An antibody at this site on a bacterial DUF6980 domain-containing protein has to accommodate mixed chemistry: acidic side chains, a lysine near the N-terminus, scattered hydrophobic residues, and cysteine-bearing loops with exposed backbone. Any polar group it buries gives up water and needs a partner in return. All structures and binding outcomes here are computational predictions, not experimental measurements.

Target: MTKHCCDQMTYHANLTCEIHKNLFDCPDKLIIFHEEDCEYGLIIHDGGSSTIEIMFCPWCGINLGY

Starting Fv: VH: QVQLVQSGAEVKKPGSSVKVSCKTSGGDFSKYPTNWVRQAPGQGPEWMGRVNPKKGITNYAQKFQGRITITADKSTSTAYMELSSLTSEDTAIYYCARNLSPFQPFAFQYWGQGTLVTVSS VL: QSVLTQPPSASGTPGQRVTISCSGSSSDIRFDYVNWYQHLPGTAPKLLMSSDSDRTSGVPARFSGSKSGTSASLAISGLRSEDEADYYCASASGNTNRLVFGGGTKLTVL

Predicted complex (target, then binder):
């Protein structure tokens, strides 16, 4: 399991869903890591794949280092 | 292989400024922030700040805010740290450092060789 | 103010196991990952451990890290003379948004 900045980010960034193949459809999935840009996004559950970039970890508060 | 190479040692007088360079080779300079850490004699390391060349964003430790300027030149893959209003307490070895993983921005895998800055009258 | 406290020194003989502690005096490292660095005189620091217990590639398996509550530990088993160095813990503090290093532990191999 890939470790991120803290236990909470590690949990949320690695979360998978037994029910939804597309993670953007999973109501419990809140965080996605965009590998092409090396940036974290909050998932907007609008039926698409929209995200909002975050600059700080919502749990431990550190700057994500972009 | 990523390498960070710093400018040479400097002797400075109190009240002056110092500018240390850090050239990155063997990696994508623009993708990762360059961090600056110093270590004074008999003390632990001290994080000073960083610059992200891609976004142009800087972050400084509160202790150095107002005295430190960190910049990046993407065309030469070189970061610079300038510290002003020097006192003898600023005598230290200054390191640049870079994280290996974007997931852990403060776990520094790559370090420059260090630049000794001596502040004396 | 986040401060990481380490014993100023530690010692052991070749083949022994040594543990170096790291604790927050005014911060709670239960939720913040701790990294460990080895620093040999005349060289740059070397990242030994990240995320409390993840050994950096190329670091011998006799180095291990752990964290329990507000205290982190670096353990070195099968101690060797080349392990004589300064050791620093570090953690990124959310409340100050900065990296904090411990004061360091000088390890002597007798």

Binder residues are marked HC (heavy chain) or LC (light chain), unmarked residues are the target's, and numbering is sequential along each chain. Initially, HC Lys54 pairs with Asp37, and HC Lys55 with Glu39 and Glu53. CDR-H3 and LC Tyr33 cover the target's N-terminal segment, while CDR-L3 meets Ile62 and Asn63.

## Step 1: Both CDR3 loops

HC F103E and Q104A with LC G94S and N97Q score below the starting baseline and are dropped. Beforehand, HC Phe103 rests against Thr2, His4 and Phe33, while HC Gln104 and LC Asn97 hydrogen-bond to the backbones of Lys3 and Asn63, respectively. The variant cannot be placed reliably, so the cause stays open.

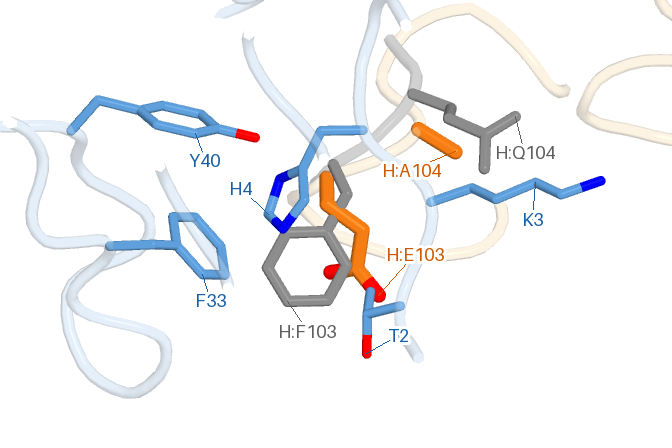
HC F103E and Q104A near Thr2, Lys3, His4 and Phe33, with old side chains gray, new ones orange and target residues blue. The close-ups each come from a single predicted structure, whose polar contacts are dashed; the text counts only contacts that most of the models share.

## Step 2: Both CDR1 loops

With HC K31T and LC F31I, computed binding goes up, giving a new baseline. HC position 31 has no persistent contact either way, and LC position 31 loses a faint touch on Cys6 and Cys60. The contacts do not explain the gain.

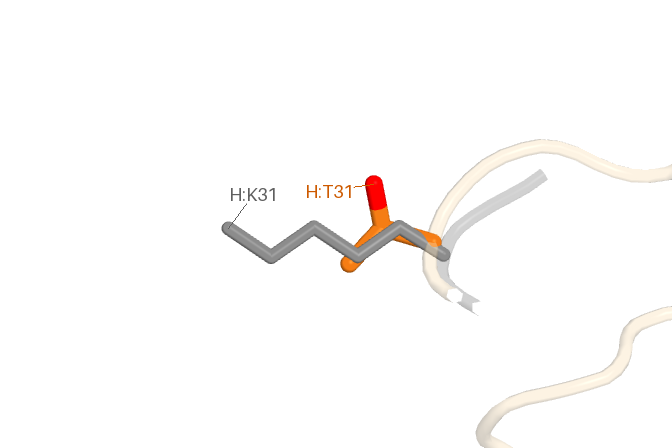
HC K31T, with no target residue close enough to draw.

## Step 3: CDR-H1, L1 and L3

HC P33V with LC Y33F, A92P and S93T scores far below the baseline and is discarded. LC Tyr33 lies along Lys3 through Asp7 and hydrogen-bonds to Asp7 and Thr10. Removing its hydroxyl is a plausible cost, but so is putting proline at LC position 92, against Ile62. No dependable pose emerges to separate these possibilities.

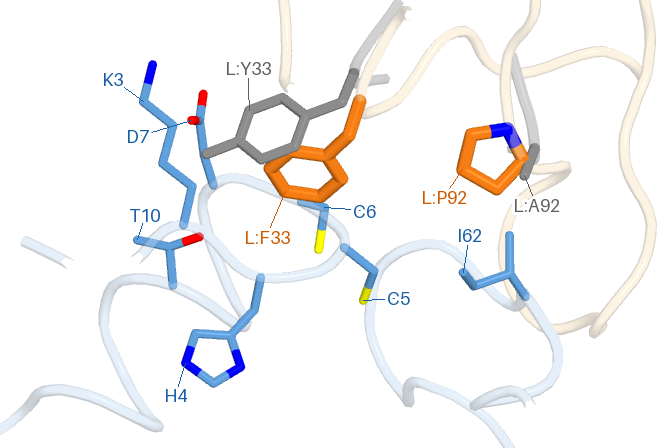
LC Y33F and A92P, laid onto the earlier pose, near Lys3 through Asp7, Thr10 and Ile62.

## Step 4: Across both chains

The predicted effect of HC T34I and I57T with LC D32H and S93D is positive, and all are kept. HC Thr57 hydrogen-bonds to the Tyr66 backbone, which an isoleucine side chain cannot do. LC His32 settles against Cys60, which the aspartate only grazes. HC Ile34 and LC Asp93 make no lasting contact, so the other two are likelier contributors, though neither is isolated.

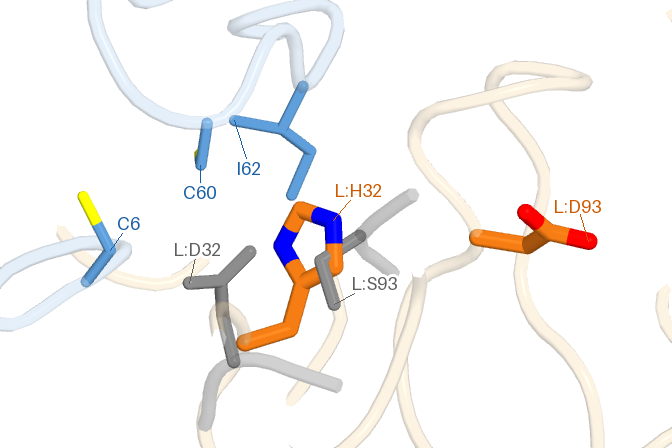
LC D32H and S93D with Cys6, Cys60 and Ile62.

## Step 5: CDR-H2 and L3

HC N52F and K54L with LC G94S underperform in silico, and the baseline stands. HC Phe52 leans on Gly65 without the asparagine's hydrogen bond to its backbone. HC Leu54 gives up the Asp37 salt bridge, and HC Lys55 loses Glu53. These polar losses probably outweigh a new bond from LC Ser94 to the Cys60 backbone.

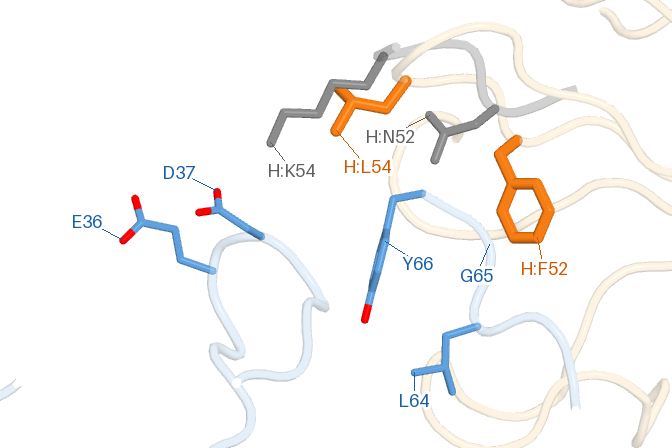
HC N52F and K54L beside Asp37, Gly65 and Tyr66.

## Step 6: LC position 51

LC S51E alone sends computed binding sharply down and is rejected. The serine sits against Lys3, so glutamate might seem complementary, yet the variant has no well-defined pose. The longer side chain may not fit, or may add too much negative charge near LC Asp52 and LC Asp54.

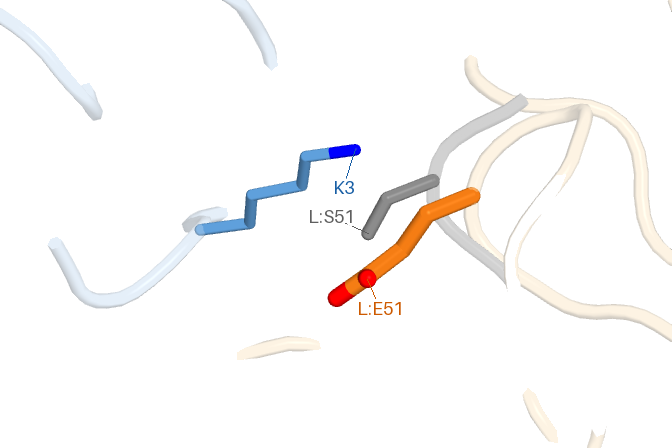
LC S51E next to Lys3.

## Step 7: CDR-H2 and H3

HC K54L and Q104S have a strongly negative predicted effect and are not kept. The Asp37 salt bridge disappears again. HC Ser104 hardly reaches Lys3, whereas glutamine bonds to its backbone and covers both Lys3 and His4. HC Phe103 also loses its backbone bond to Cys5, suggesting that the loop shifts.

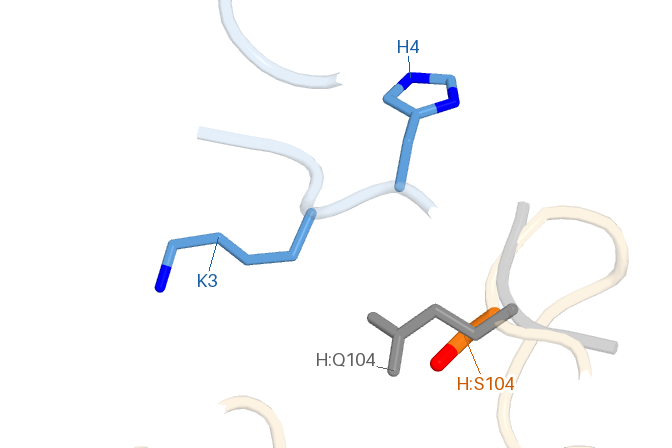
HC Q104S beside Lys3 and His4.

## Step 8: HC position 104

HC Q104Y scores below the baseline, so glutamine stays. Tyrosine merely brushes His4 and Cys5 and lacks the Lys3 hydrogen bond, while HC Pro102 comes away from Phe33. A rigid ring apparently cannot follow this surface as the flexible amide does.

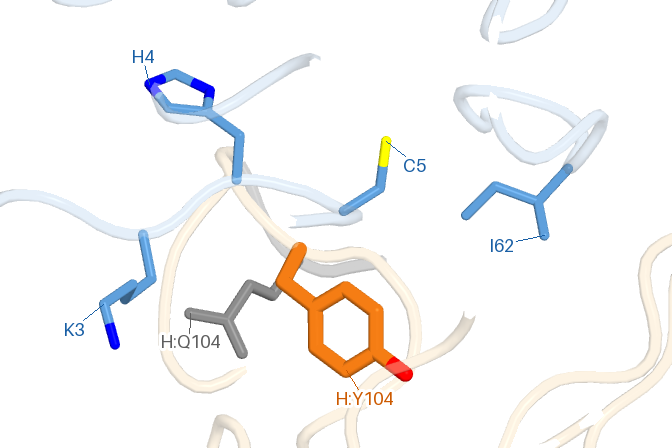
HC Q104Y with Lys3, His4, Cys5 and Ile62.

## Step 9: LC position 97

On its own, LC N97Q outperforms the baseline in silico and is carried forward. Glutamine keeps the Asn63 contacts, adds a hydrogen bond to the Gly61 backbone, and lies against Phe56 and Ile62. One extra methylene seems to supply the reach, a benefit hidden within the combination in step 1.

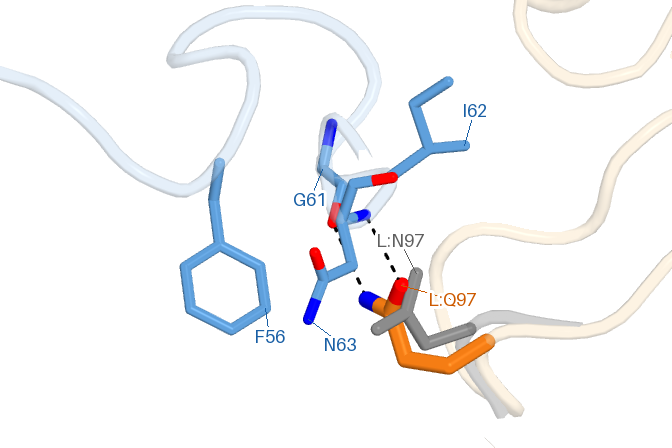
LC N97Q among Phe56, Gly61, Ile62 and Asn63.

## Step 10: CDR-H3, L1 and L3

Computed binding goes up with HC F103Q plus LC I31Y and G94S, and this becomes the baseline. HC Gln103 preserves the packing against Thr2, His4 and Phe33 and the backbone bond to Cys5. LC Ser94 bonds to the Cys60 backbone and presses on Gly61, where glycine makes only glancing contact, while LC Tyr31 sits more loosely on Cys60 than isoleucine does.

Elsewhere, LC His32 and LC Tyr33 gain bonds to target backbone, and HC Gln104 loses its own. Added hydrogen bonding around the cysteines may explain the gain, but no single mutation can claim it.

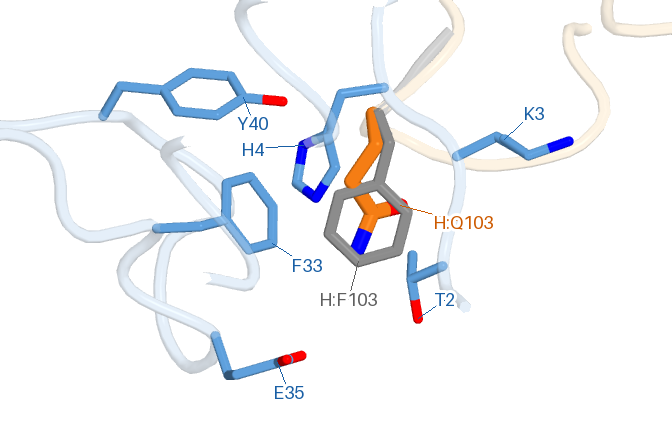
HC F103Q against Thr2, His4 and Phe33.

## Step 11: Both positions 31 and LC 92

HC T31K with LC Y31I and A92P scores about level with the baseline, which is retained. HC Lys31 and LC Ile31 make firmer contact with Cys38 and Cys60, respectively, but LC Pro92 loosens on Ile62 and LC Tyr33 loses its bond to the Cys6 backbone. These changes may cancel.

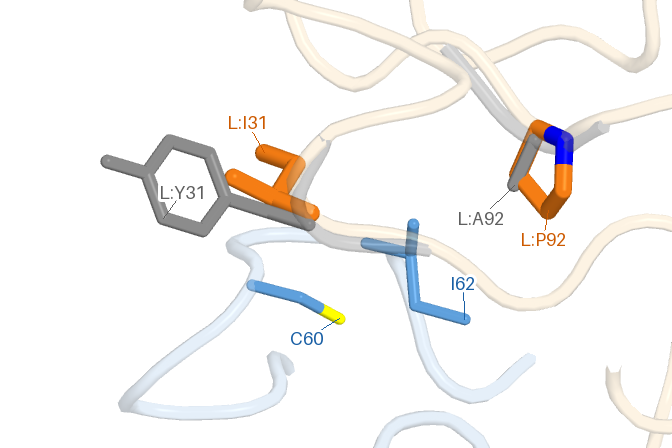
LC Y31I and A92P near Cys60 and Ile62.

## Step 12: CDR-H1, H2 and L2

HC T31V, P33Y and N59F with LC S51R underperform badly in silico and are dropped. The original HC residues only skim the target, while LC Ser51 touches Lys3. With no trustworthy pose, blame is uncertain, although crowding at LC position 51 would fit both this result and the glutamate one.

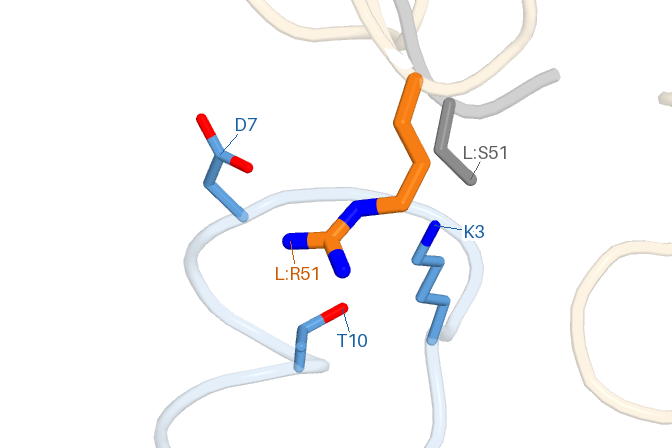
LC S51R with Lys3, Asp7 and Thr10.

## Step 13: LC position 31

LC Y31I leaves computed binding essentially unchanged, and tyrosine stays. Both side chains just graze Cys6 and Cys60, and LC His32 loses its bond to Cys60 without evident cost. The tyrosine is therefore unlikely to account for the gain in step 10.

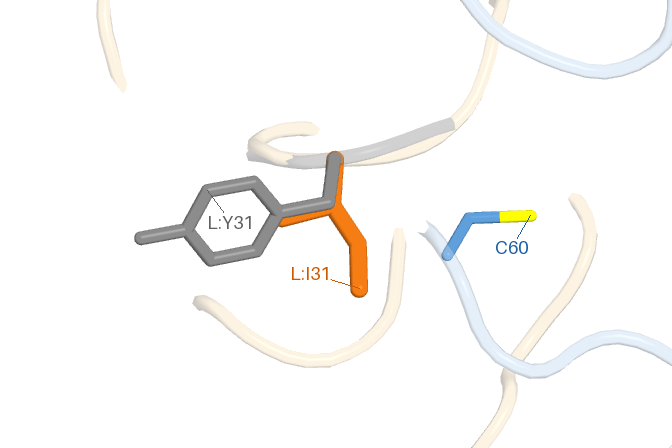
LC Y31I beside Cys60.

## Step 14: CDR-H3 and L3

For HC P105V and F106L with LC Q97R, the predicted effect is negative, and the baseline holds. HC Val105 gains packing against Leu64, and HC Leu106 still meets Ile62. LC Arg97 reaches Phe56 and Gly61 but lacks glutamine's bonds to the Gly61 and Asn63 backbones. That is a plausible cost, as is LC Tyr33 withdrawing from Lys3 and His4.

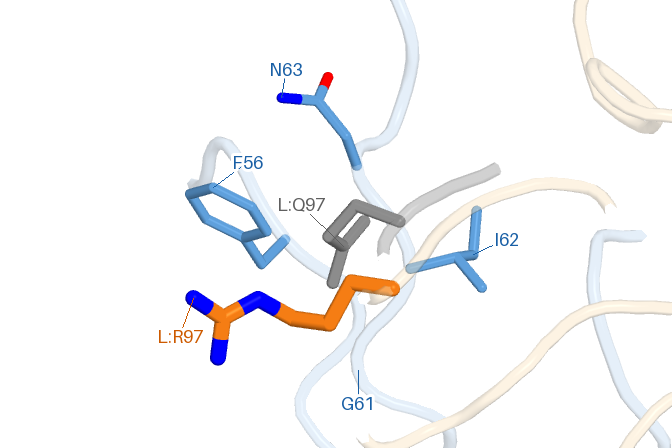
LC Q97R among Phe56, Gly61, Ile62 and Asn63.

## Step 15: The HC loops and CDR-L3

HC T31W, R50L and Q103T with LC Q97S score far below the baseline and are discarded. HC Leu50 and LC Ser97 both lose bonds to the Asn63 backbone and contact Tyr66 instead, with the serine also abandoning Phe56, Gly61 and Ile62. HC Thr103 keeps its packing but trades the Cys5 bond for one to the Lys3 backbone. New contact between HC Trp31 and Glu36 evidently does not compensate.

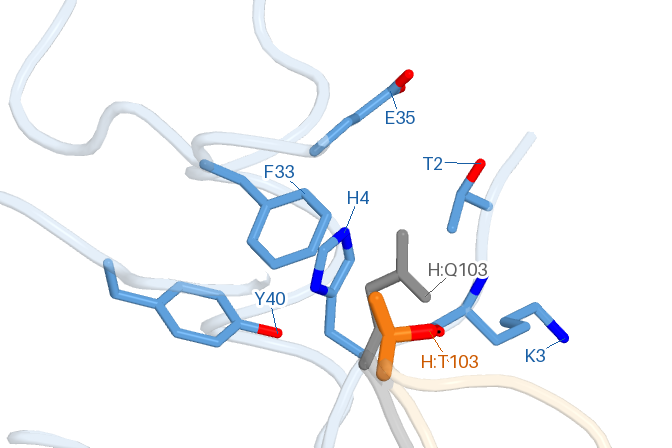
HC Q103T near Thr2, Lys3, His4 and Phe33.

## Step 16: LC position 56

The predicted effect of LC T56P is neutral, and it is not adopted. Neither residue engages the target consistently, which fits the lack of response.

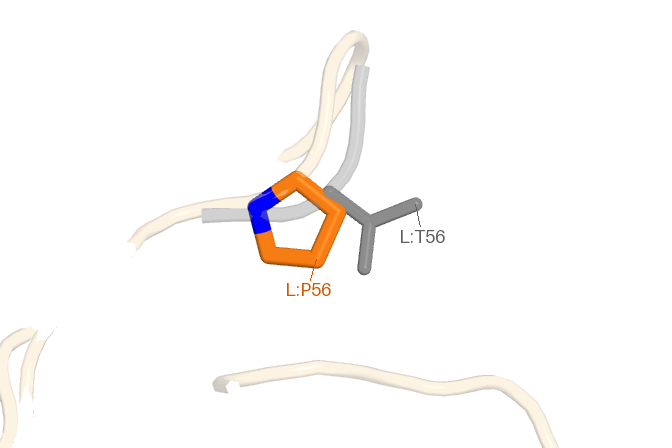
LC T56P, with no target residue near enough to show.

## Step 17: HC positions 54 and 103

With HC K54L and Q103E, computed binding goes down, and neither is kept. Leucine loses the hydrogen bond that HC Lys54 now makes to the Asp37 backbone. HC Glu103 retains glutamine's packing but not the backbone bond to Cys5. Both mutations also make the binder more negative, which may be unfavorable against an acidic target.

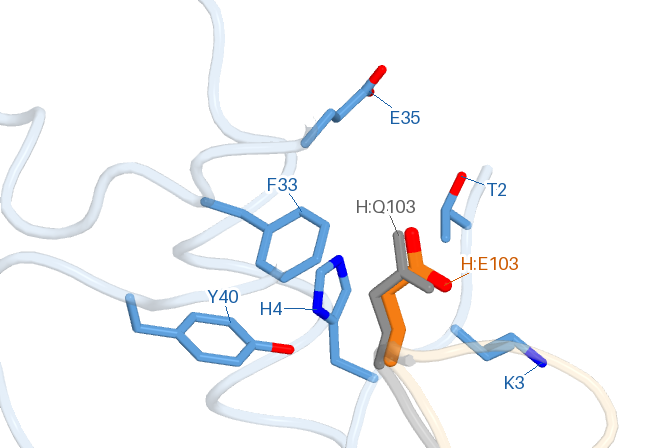
HC Q103E with Thr2, His4, Phe33 and Glu35.

## The resulting design

The best design is the one from step 10, with predicted binding far above the start. It carries HC K31T, T34I, I57T and F103Q, and LC F31Y, D32H, S93D, G94S and N97Q.

Final Fv: VH: QVQLVQSGAEVKKPGSSVKVSCKTSGGDFSTYPINWVRQAPGQGPEWMGRVNPKKGTTNYAQKFQGRITITADKSTSTAYMELSSLTSEDTAIYYCARNLSPQQPFAFQYWGQGTLVTVSS VL: QSVLTQPPSASGTPGQRVTISCSGSSSDIRYHYVNWYQHLPGTAPKLLMSSDSDRTSGVPARFSGSKSGTSASLAISGLRSEDEADYYCASADSNTQRLVFGGGTKLTVL

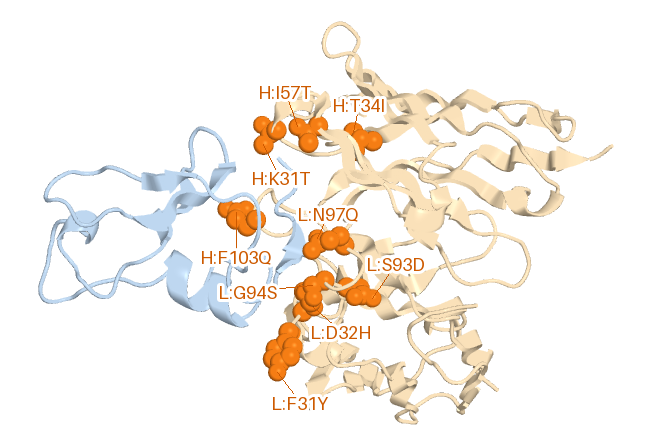
The final complex, with the target pale blue, the binder pale orange and side chains that differ from the start as orange spheres.

The predictions favor polar side chains that reach the target's exposed backbone. The clearest case is LC Gln97, spanning Gly61 to Asn63. LC His32 and LC Ser94 at Cys60, and HC Arg50, Asn52 and Thr57 along Asn63 to Tyr66, fit that pattern, though they are tested only in combinations.

Along the N-terminal segment, the modelled interface relies on LC Tyr33, a small serine at LC position 51, glutamine at HC position 104, and a residue at HC position 103 that keeps the Cys5 backbone bond, as glutamine and phenylalanine do. HC Lys54 and HC Lys55 face the acidic residues, LC Asp54 pairs with Lys3, and HC Phe106 and LC Ala92 give Ile62 nonpolar cover.

The predictions argue against long, charged residues at LC position 51 and tyrosine at HC position 104. Less directly, they disfavor glutamate at HC position 103, arginine or serine at LC position 97, and trading the polar contacts of CDR-H2 or LC Tyr33 for purely hydrophobic ones.